Interviewer: What is the target, and where does the binder sit?

Designer: It is a bacterial nucleotidyltransferase substrate binding protein of the HI0074 family. A 63-residue minibinder lays two helices against a site made of target helices and a loop, where charged side chains surround a few hydrophobic ones. Every judgment about binding here rests on computed structures and outcomes, with no experimental measurement.

Interviewer: The target sequence is: MTMNVSNQKLQDVWRECQRHVHHLRHALQSLEPELPLSGGRLAELDDEAVQDLDQFVLRFGKLQDAIGGRLLPAVLGYLQEPYEDRPMLDKLNRLEKLGYLPDVERWQELRAIRNRFAHDYPDDHEKNAALLNVAVESVTELVELLKRIEQKLDLPPLEEA

The starting binder is: SEEKKKQLKYAVIVYRKNGEVFLGEFEKAVESGEEDVIELKTLLSLAKIYFKKFVERLEEYLQ

Predicted starting complex, target first:
């Protein structure tokens, strides 16, 4: 993959991550008075709060998928590391060795959290609330990972001041 | 600080419930024969994190 194509892929997915973080933050700001969620509070959210929660869940999933599926591989491509045909775990281990990913096992745990959002538990508000609280807490870790990549590669600021 | 104390009490209750949810999910996964170590570690880690948050908020509430 040529340097110009690798850089374009990196910049494209970086802009996507910027947009997801922006929308995540907006939804969280609106939800702040309701956090942390209990099962009871979750069951009694009004329509506007439900819309904000749905936006948060959508963007949380999209951001995690963008990071794992496209951003982390694009960083290796930009660095001209020959990992295009390697398994994802090999890519993650290389990124950890290079200092872009601080802990491969922790990233895998964050992916496990994201995968649990693939299931809606309509009859278990306490389980839904617990999963949502985890996702909200995980945003800080995702943003810290993105800021680490931003700093190392001198990318445009993740969030505007 | 009446409002802060209400929020701490609420957080104490919620974090305890969160820990119980994830511990229950961990126990179900073990009983069902889950072999994915990352899944098991994630559930246990979440339970531990929320019980820690529960203790921390409870200590703050009791000050």

Each round mutates the best design so far, the template. What comes of T to K at position 42?

Designer: The predicted effect is negative. Lysine on the second helix still rests against target A112, but binder I38 loses target Q108, and binder K41 loses its salt bridge to target E105. The longer side chain may unsettle its neighbours, and threonine stays.

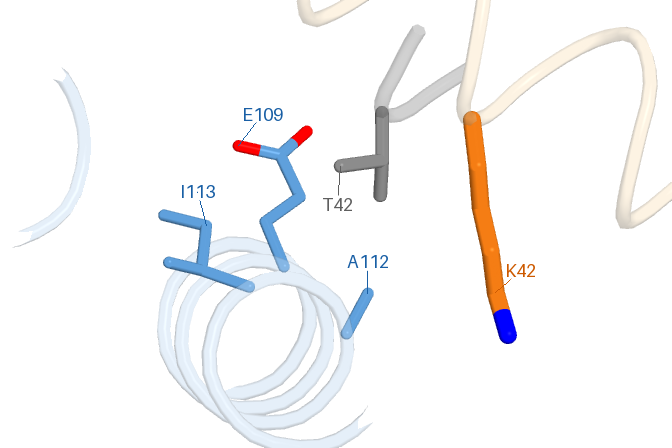
T to K at position 42 near target E109, A112 and I113, with the old side chain gray, the new one orange and target residues blue. Each close-up shows one of several predicted models, with close polar atoms joined by dashes; the description keeps to bonds found in a majority of the models.

Interviewer: What about E to D at position 25 with K to Q at position 53?

Designer: The predicted effect is strongly negative, and the binder has no reliable placement. In the template, binder E25 and K53 form salt bridges with target K127 and E137, respectively. Shortening one and neutralizing the other could weaken both pairings, though their contributions cannot be separated.

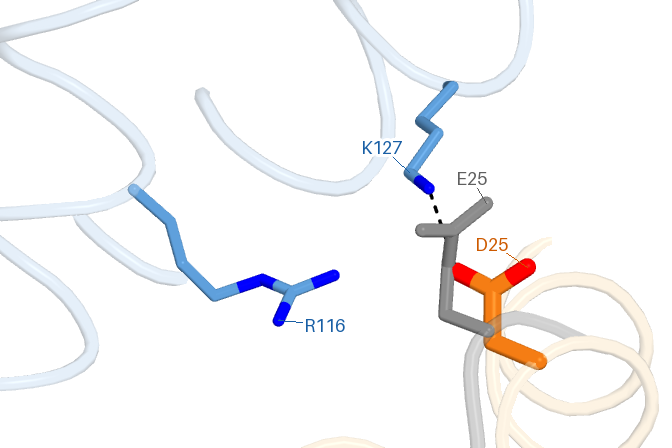
E to D at position 25, with target R116 and K127.

Interviewer: And F to M at position 22, I to D at position 38 and K to Y at position 53?

Designer: Together they have a negative predicted effect. Binder F22 covers target A130, L131 and V134, whereas methionine reaches only A130. Aspartate gives up the contact with target Q108, and tyrosine lies against target V134 and E137 without lysine's salt bridge. New contacts elsewhere apparently do not compensate.

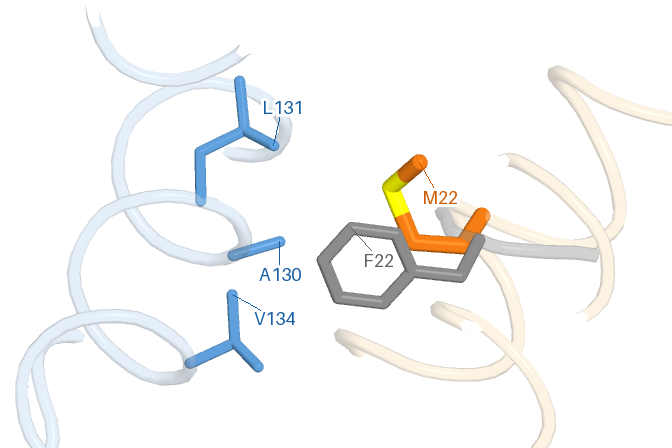
F to M at position 22, beside target A130, L131 and V134.

Interviewer: How does Y to S at position 10 fare with T to N at position 42?

Designer: The predicted effect is large and negative, leaving the binding arrangement uncertain. Binder Y10, on the first helix, normally lies along the target loop, hydrogen bonding to the backbone of P36 and S38 and to nearby R41. Serine is probably too short for that, although the asparagine may also matter.

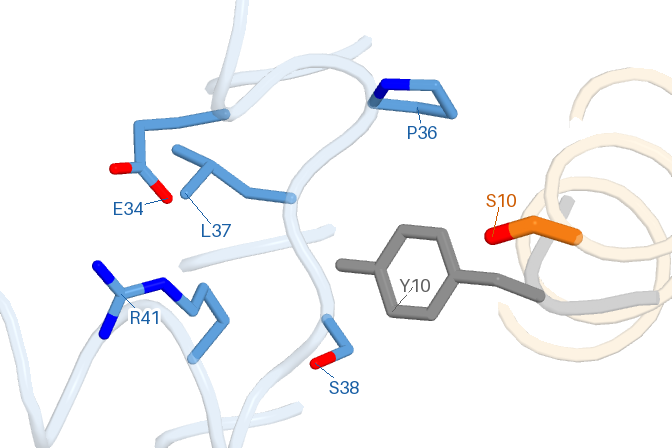
Y to S at position 10, with target E34, P36, L37, S38 and R41.

Interviewer: Suppose we take K to A at position 17 and N to Q at position 18.

Designer: The predicted effect is neutral, so the template stands. Alanine gives up a salt bridge to target E126, while glutamine keeps target A130 and adds a hydrogen bond to N133. Binder Y50 also trades its backbone hydrogen bonds for one to target E137. Gains and losses may cancel.

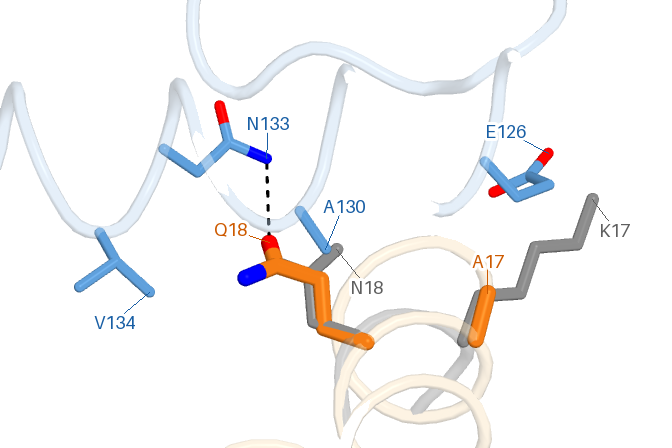
N to Q at position 18 and K to A at position 17, with target E126, A130, N133 and V134.

Interviewer: What follows from Y to W at position 10, Y to F at position 15 and N to T at position 18?

Designer: A strongly negative predicted effect, with the binder shifting on the target. Tryptophan still meets target P36 but loses the hydrogen bonds that tyrosine makes. Phenylalanine leaves P36, and threonine moves from target A130 to V134. This suggests that aromatic bulk alone does not hold the loop, though no single mutation is isolated.

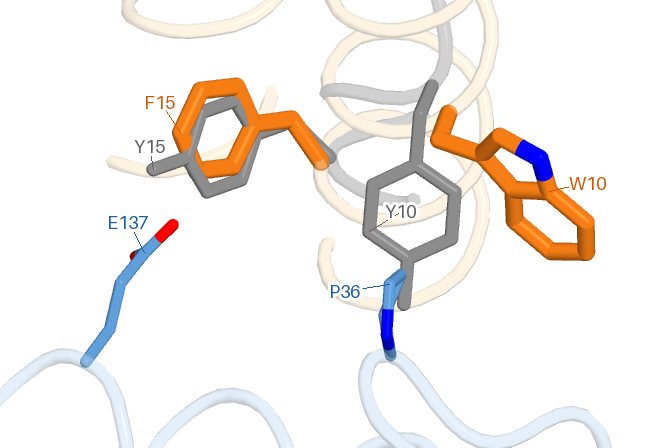
Y to W at position 10 and Y to F at position 15 near target P36 and E137, with the old binder laid onto the new pose.

Interviewer: Take V to A at position 14, F to Y at position 22 and Y to F at position 50.

Designer: For that set, the predicted effect is negative. Alanine keeps target P36 but loses S38. The new tyrosine swaps packing against target L131 for a hydrogen bond to its backbone, while binder F50 lacks the hydroxyl that bonds to the backbone of target N133 and V134. Any of these could contribute.

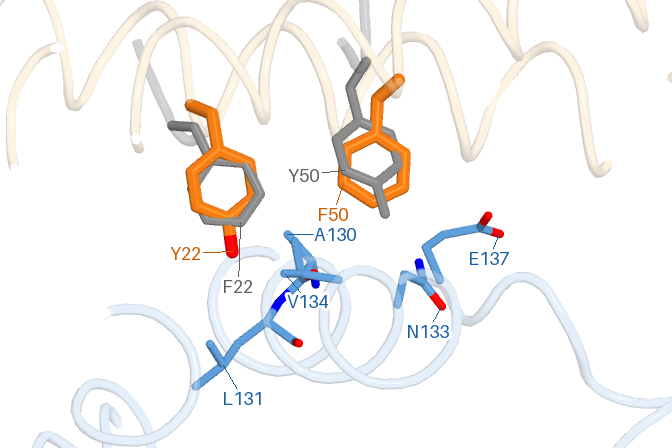
Y to F at position 50 and F to Y at position 22, with target A130, L131, N133, V134 and E137.

Interviewer: What does L to D at position 46 do?

Designer: Its predicted effect is strongly negative, and no dependable complex emerges. Binder L46 sits against target I113 and V134. Aspartate would have to shed water to put its charge beside those hydrophobic residues, which is probably costly.

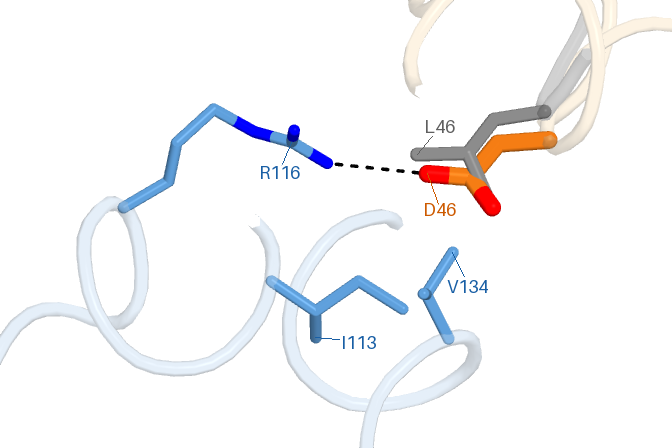
L to D at position 46, near target I113, R116 and V134.

Interviewer: And L to M at position 43?

Designer: This is predicted to be neutral, and leucine stays. Both side chains lean on target R116, so either flexible hydrophobic residue seems adequate.

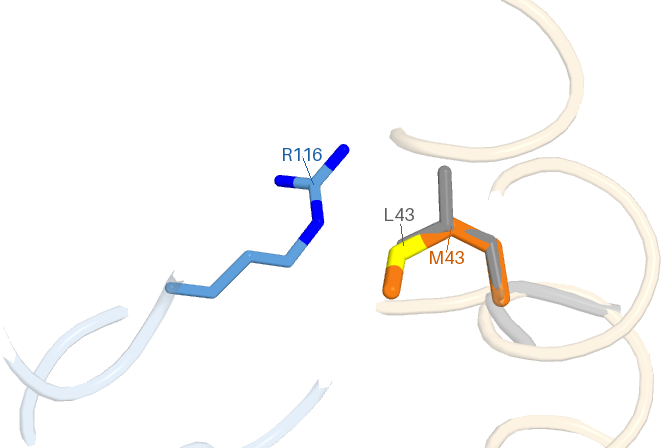
L to M at position 43, beside target R116.

Interviewer: How about A to E at position 11?

Designer: The predicted effect is strongly positive, and this becomes the template. Alanine has no consistent target contact, whereas glutamate reaches from the first helix to target P36. Elsewhere, binder K53 loses its packing against target E137. Fuller coverage of the loop may help, but the contacts do not explain so large a gain.

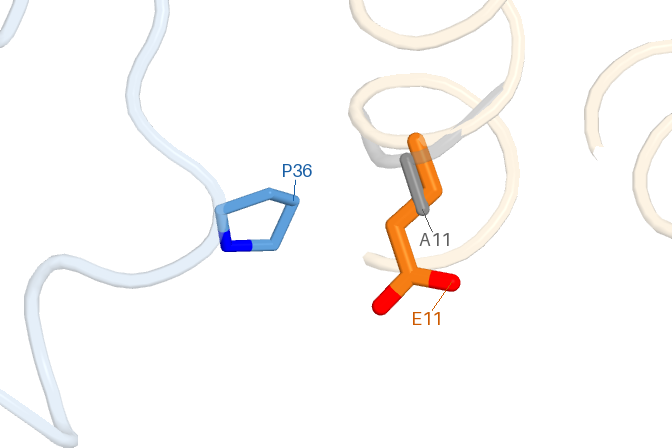
A to E at position 11, beside target P36.

Interviewer: With binder E11 in place, what about Y to T at position 15, E to R at position 25 and E to Q at position 39?

Designer: They have a large negative predicted effect, and the binder cannot be placed with confidence. In the template, binder E25 pairs with target R116 and K127, E39 also pairs with R116, and Y15 touches target P36. Reversing one charge and removing another probably spoils the match to that positive patch, while threonine may cover less of the loop.

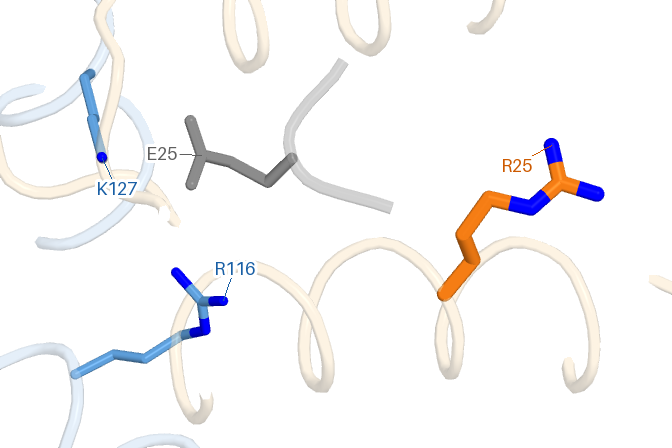
E to R at position 25 near target R116 and K127, with the variant laid onto the earlier design's pose.

Interviewer: What happens with I to L at position 49 and Y to F at position 50?

Designer: The predicted effect is positive, and both carry forward. Leucine reaches target E137, where isoleucine has no lasting contact. Phenylalanine loses the backbone hydrogen bonds but lies across target N133, V134 and E137, and binder K53 regains its packing against E137. Broader packing may outweigh the lost bonds. The same phenylalanine appears in an earlier negative round, so it cannot take the credit alone.

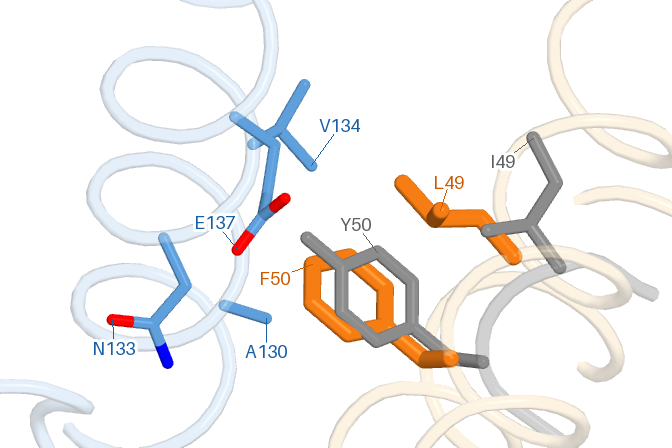
Y to F at position 50 and I to L at position 49, with target A130, N133, V134 and E137.

Interviewer: And V to T at position 14 with S to R at position 45?

Designer: Their predicted effect is neutral, leaving the template unchanged. Threonine, shaped much like valine, keeps target P36 and S38. Arginine forms a salt bridge with target E109, which serine only grazes, but also approaches the positive target R106. Binder F50 loses target E137 as well, so the changes may offset one another.

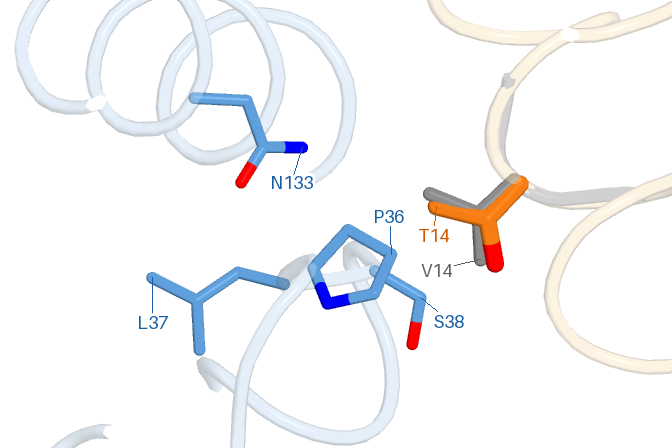
V to T at position 14, with target P36, L37, S38 and N133.

Interviewer: What if V to T at position 14 and S to R at position 45 come with L to A at position 46?

Designer: Then the predicted effect is positive, and all three enter the template. Binder T14 holds the same loop contacts, and R45 again pairs with target E109. Alanine loses target I113 and only brushes V134, yet comparison with the previous round points to it as the difference. The contacts do not show why. Perhaps a small, uncharged residue lets the helix settle without the burial cost of aspartate.

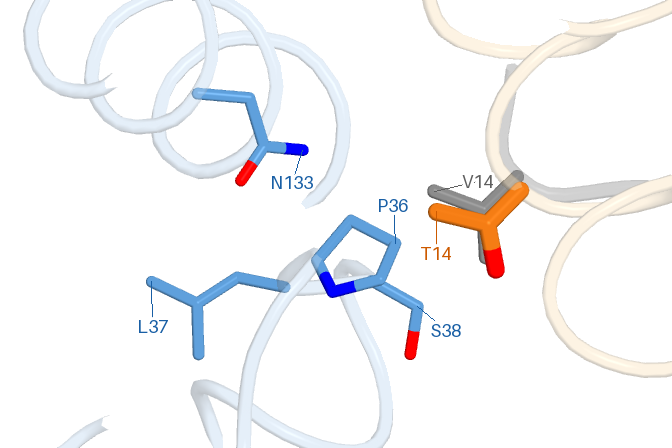
V to T at position 14 in this variant, near target P36, L37, S38 and N133.

Interviewer: How does K to H at position 41 compare?

Designer: The prediction is essentially unchanged, so lysine remains. Histidine gives up the packing and salt bridge with target E105 and hardly reaches E109. That bridge seems dispensable in this template.

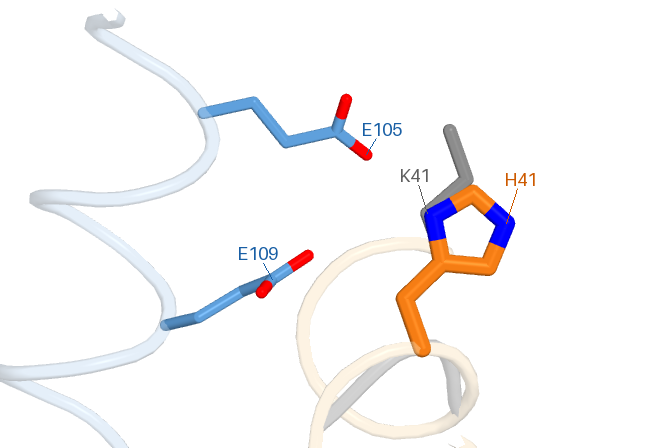
K to H at position 41, with target E105 and E109.

Interviewer: And T to K at position 14?

Designer: Here the predicted effect is strongly negative. Lysine keeps target S38 but loses P36. Binder Y10 loses its packing and backbone hydrogen bond with S38, and binder K17 loses its salt bridge to target E126. A long, charged side chain probably fits poorly where compact valine and threonine sit comfortably.

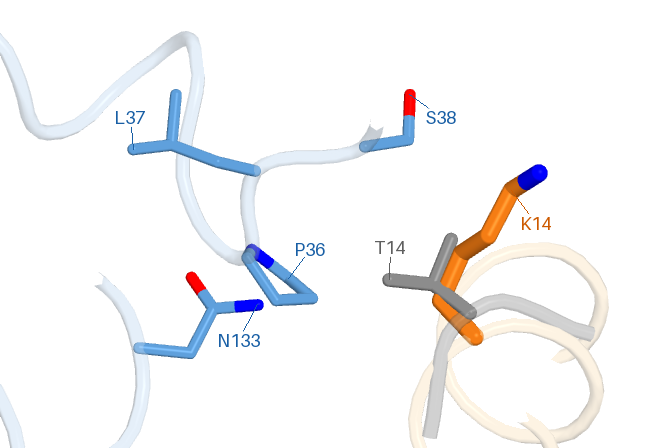
T to K at position 14, with target P36, L37, S38 and N133.

Interviewer: Which design comes out best overall?

Designer: The template from round fourteen, whose new residues are E11, T14, R45, A46, L49 and F50. Their combined predicted effect against the start is strongly positive, and the interface is modelled with confidence.

Its sequence is: SEEKKKQLKYEVITYRKNGEVFLGEFEKAVESGEEDVIELKTLLRAAKLFFKKFVERLEEYLQ

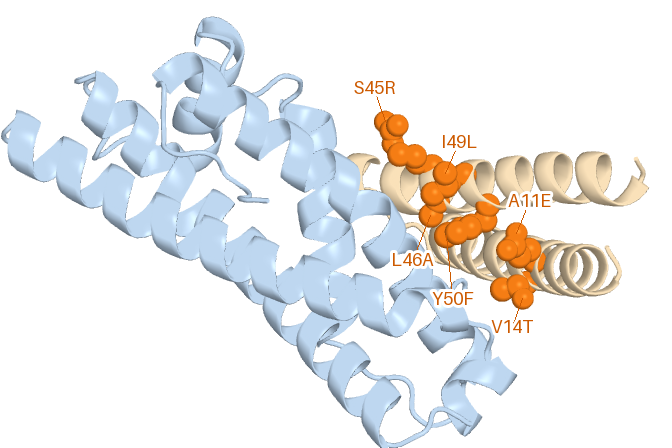
The whole final complex, with the target pale blue, the binder pale orange and side chains that differ from the start as orange spheres.

Interviewer: So what does this target want from a binder?

Designer: The predictions favor close coverage of the target loop at P36 and S38. On the binder, that means a hydrogen-bonding tyrosine at position 10, glutamate at 11, compact valine or threonine at 14, and tyrosine at 15. They favor binder F22 over target A130, L131 and V134, and glutamates at binder positions 25 and 39 facing the patch formed by target R116 and K127. Binder L49, F50 and K53 gather around target E137. Many of these preferences come from grouped mutations, so they are less certain individually.

Binder position 46 does best with alanine, at least alongside T14 and R45, while positions 41 and 43 tolerate the substitutions tried. The predictions argue against lysine at binder positions 14 and 42, aspartate at 46, and combinations that remove tyrosine from 10 or glutamate from 25.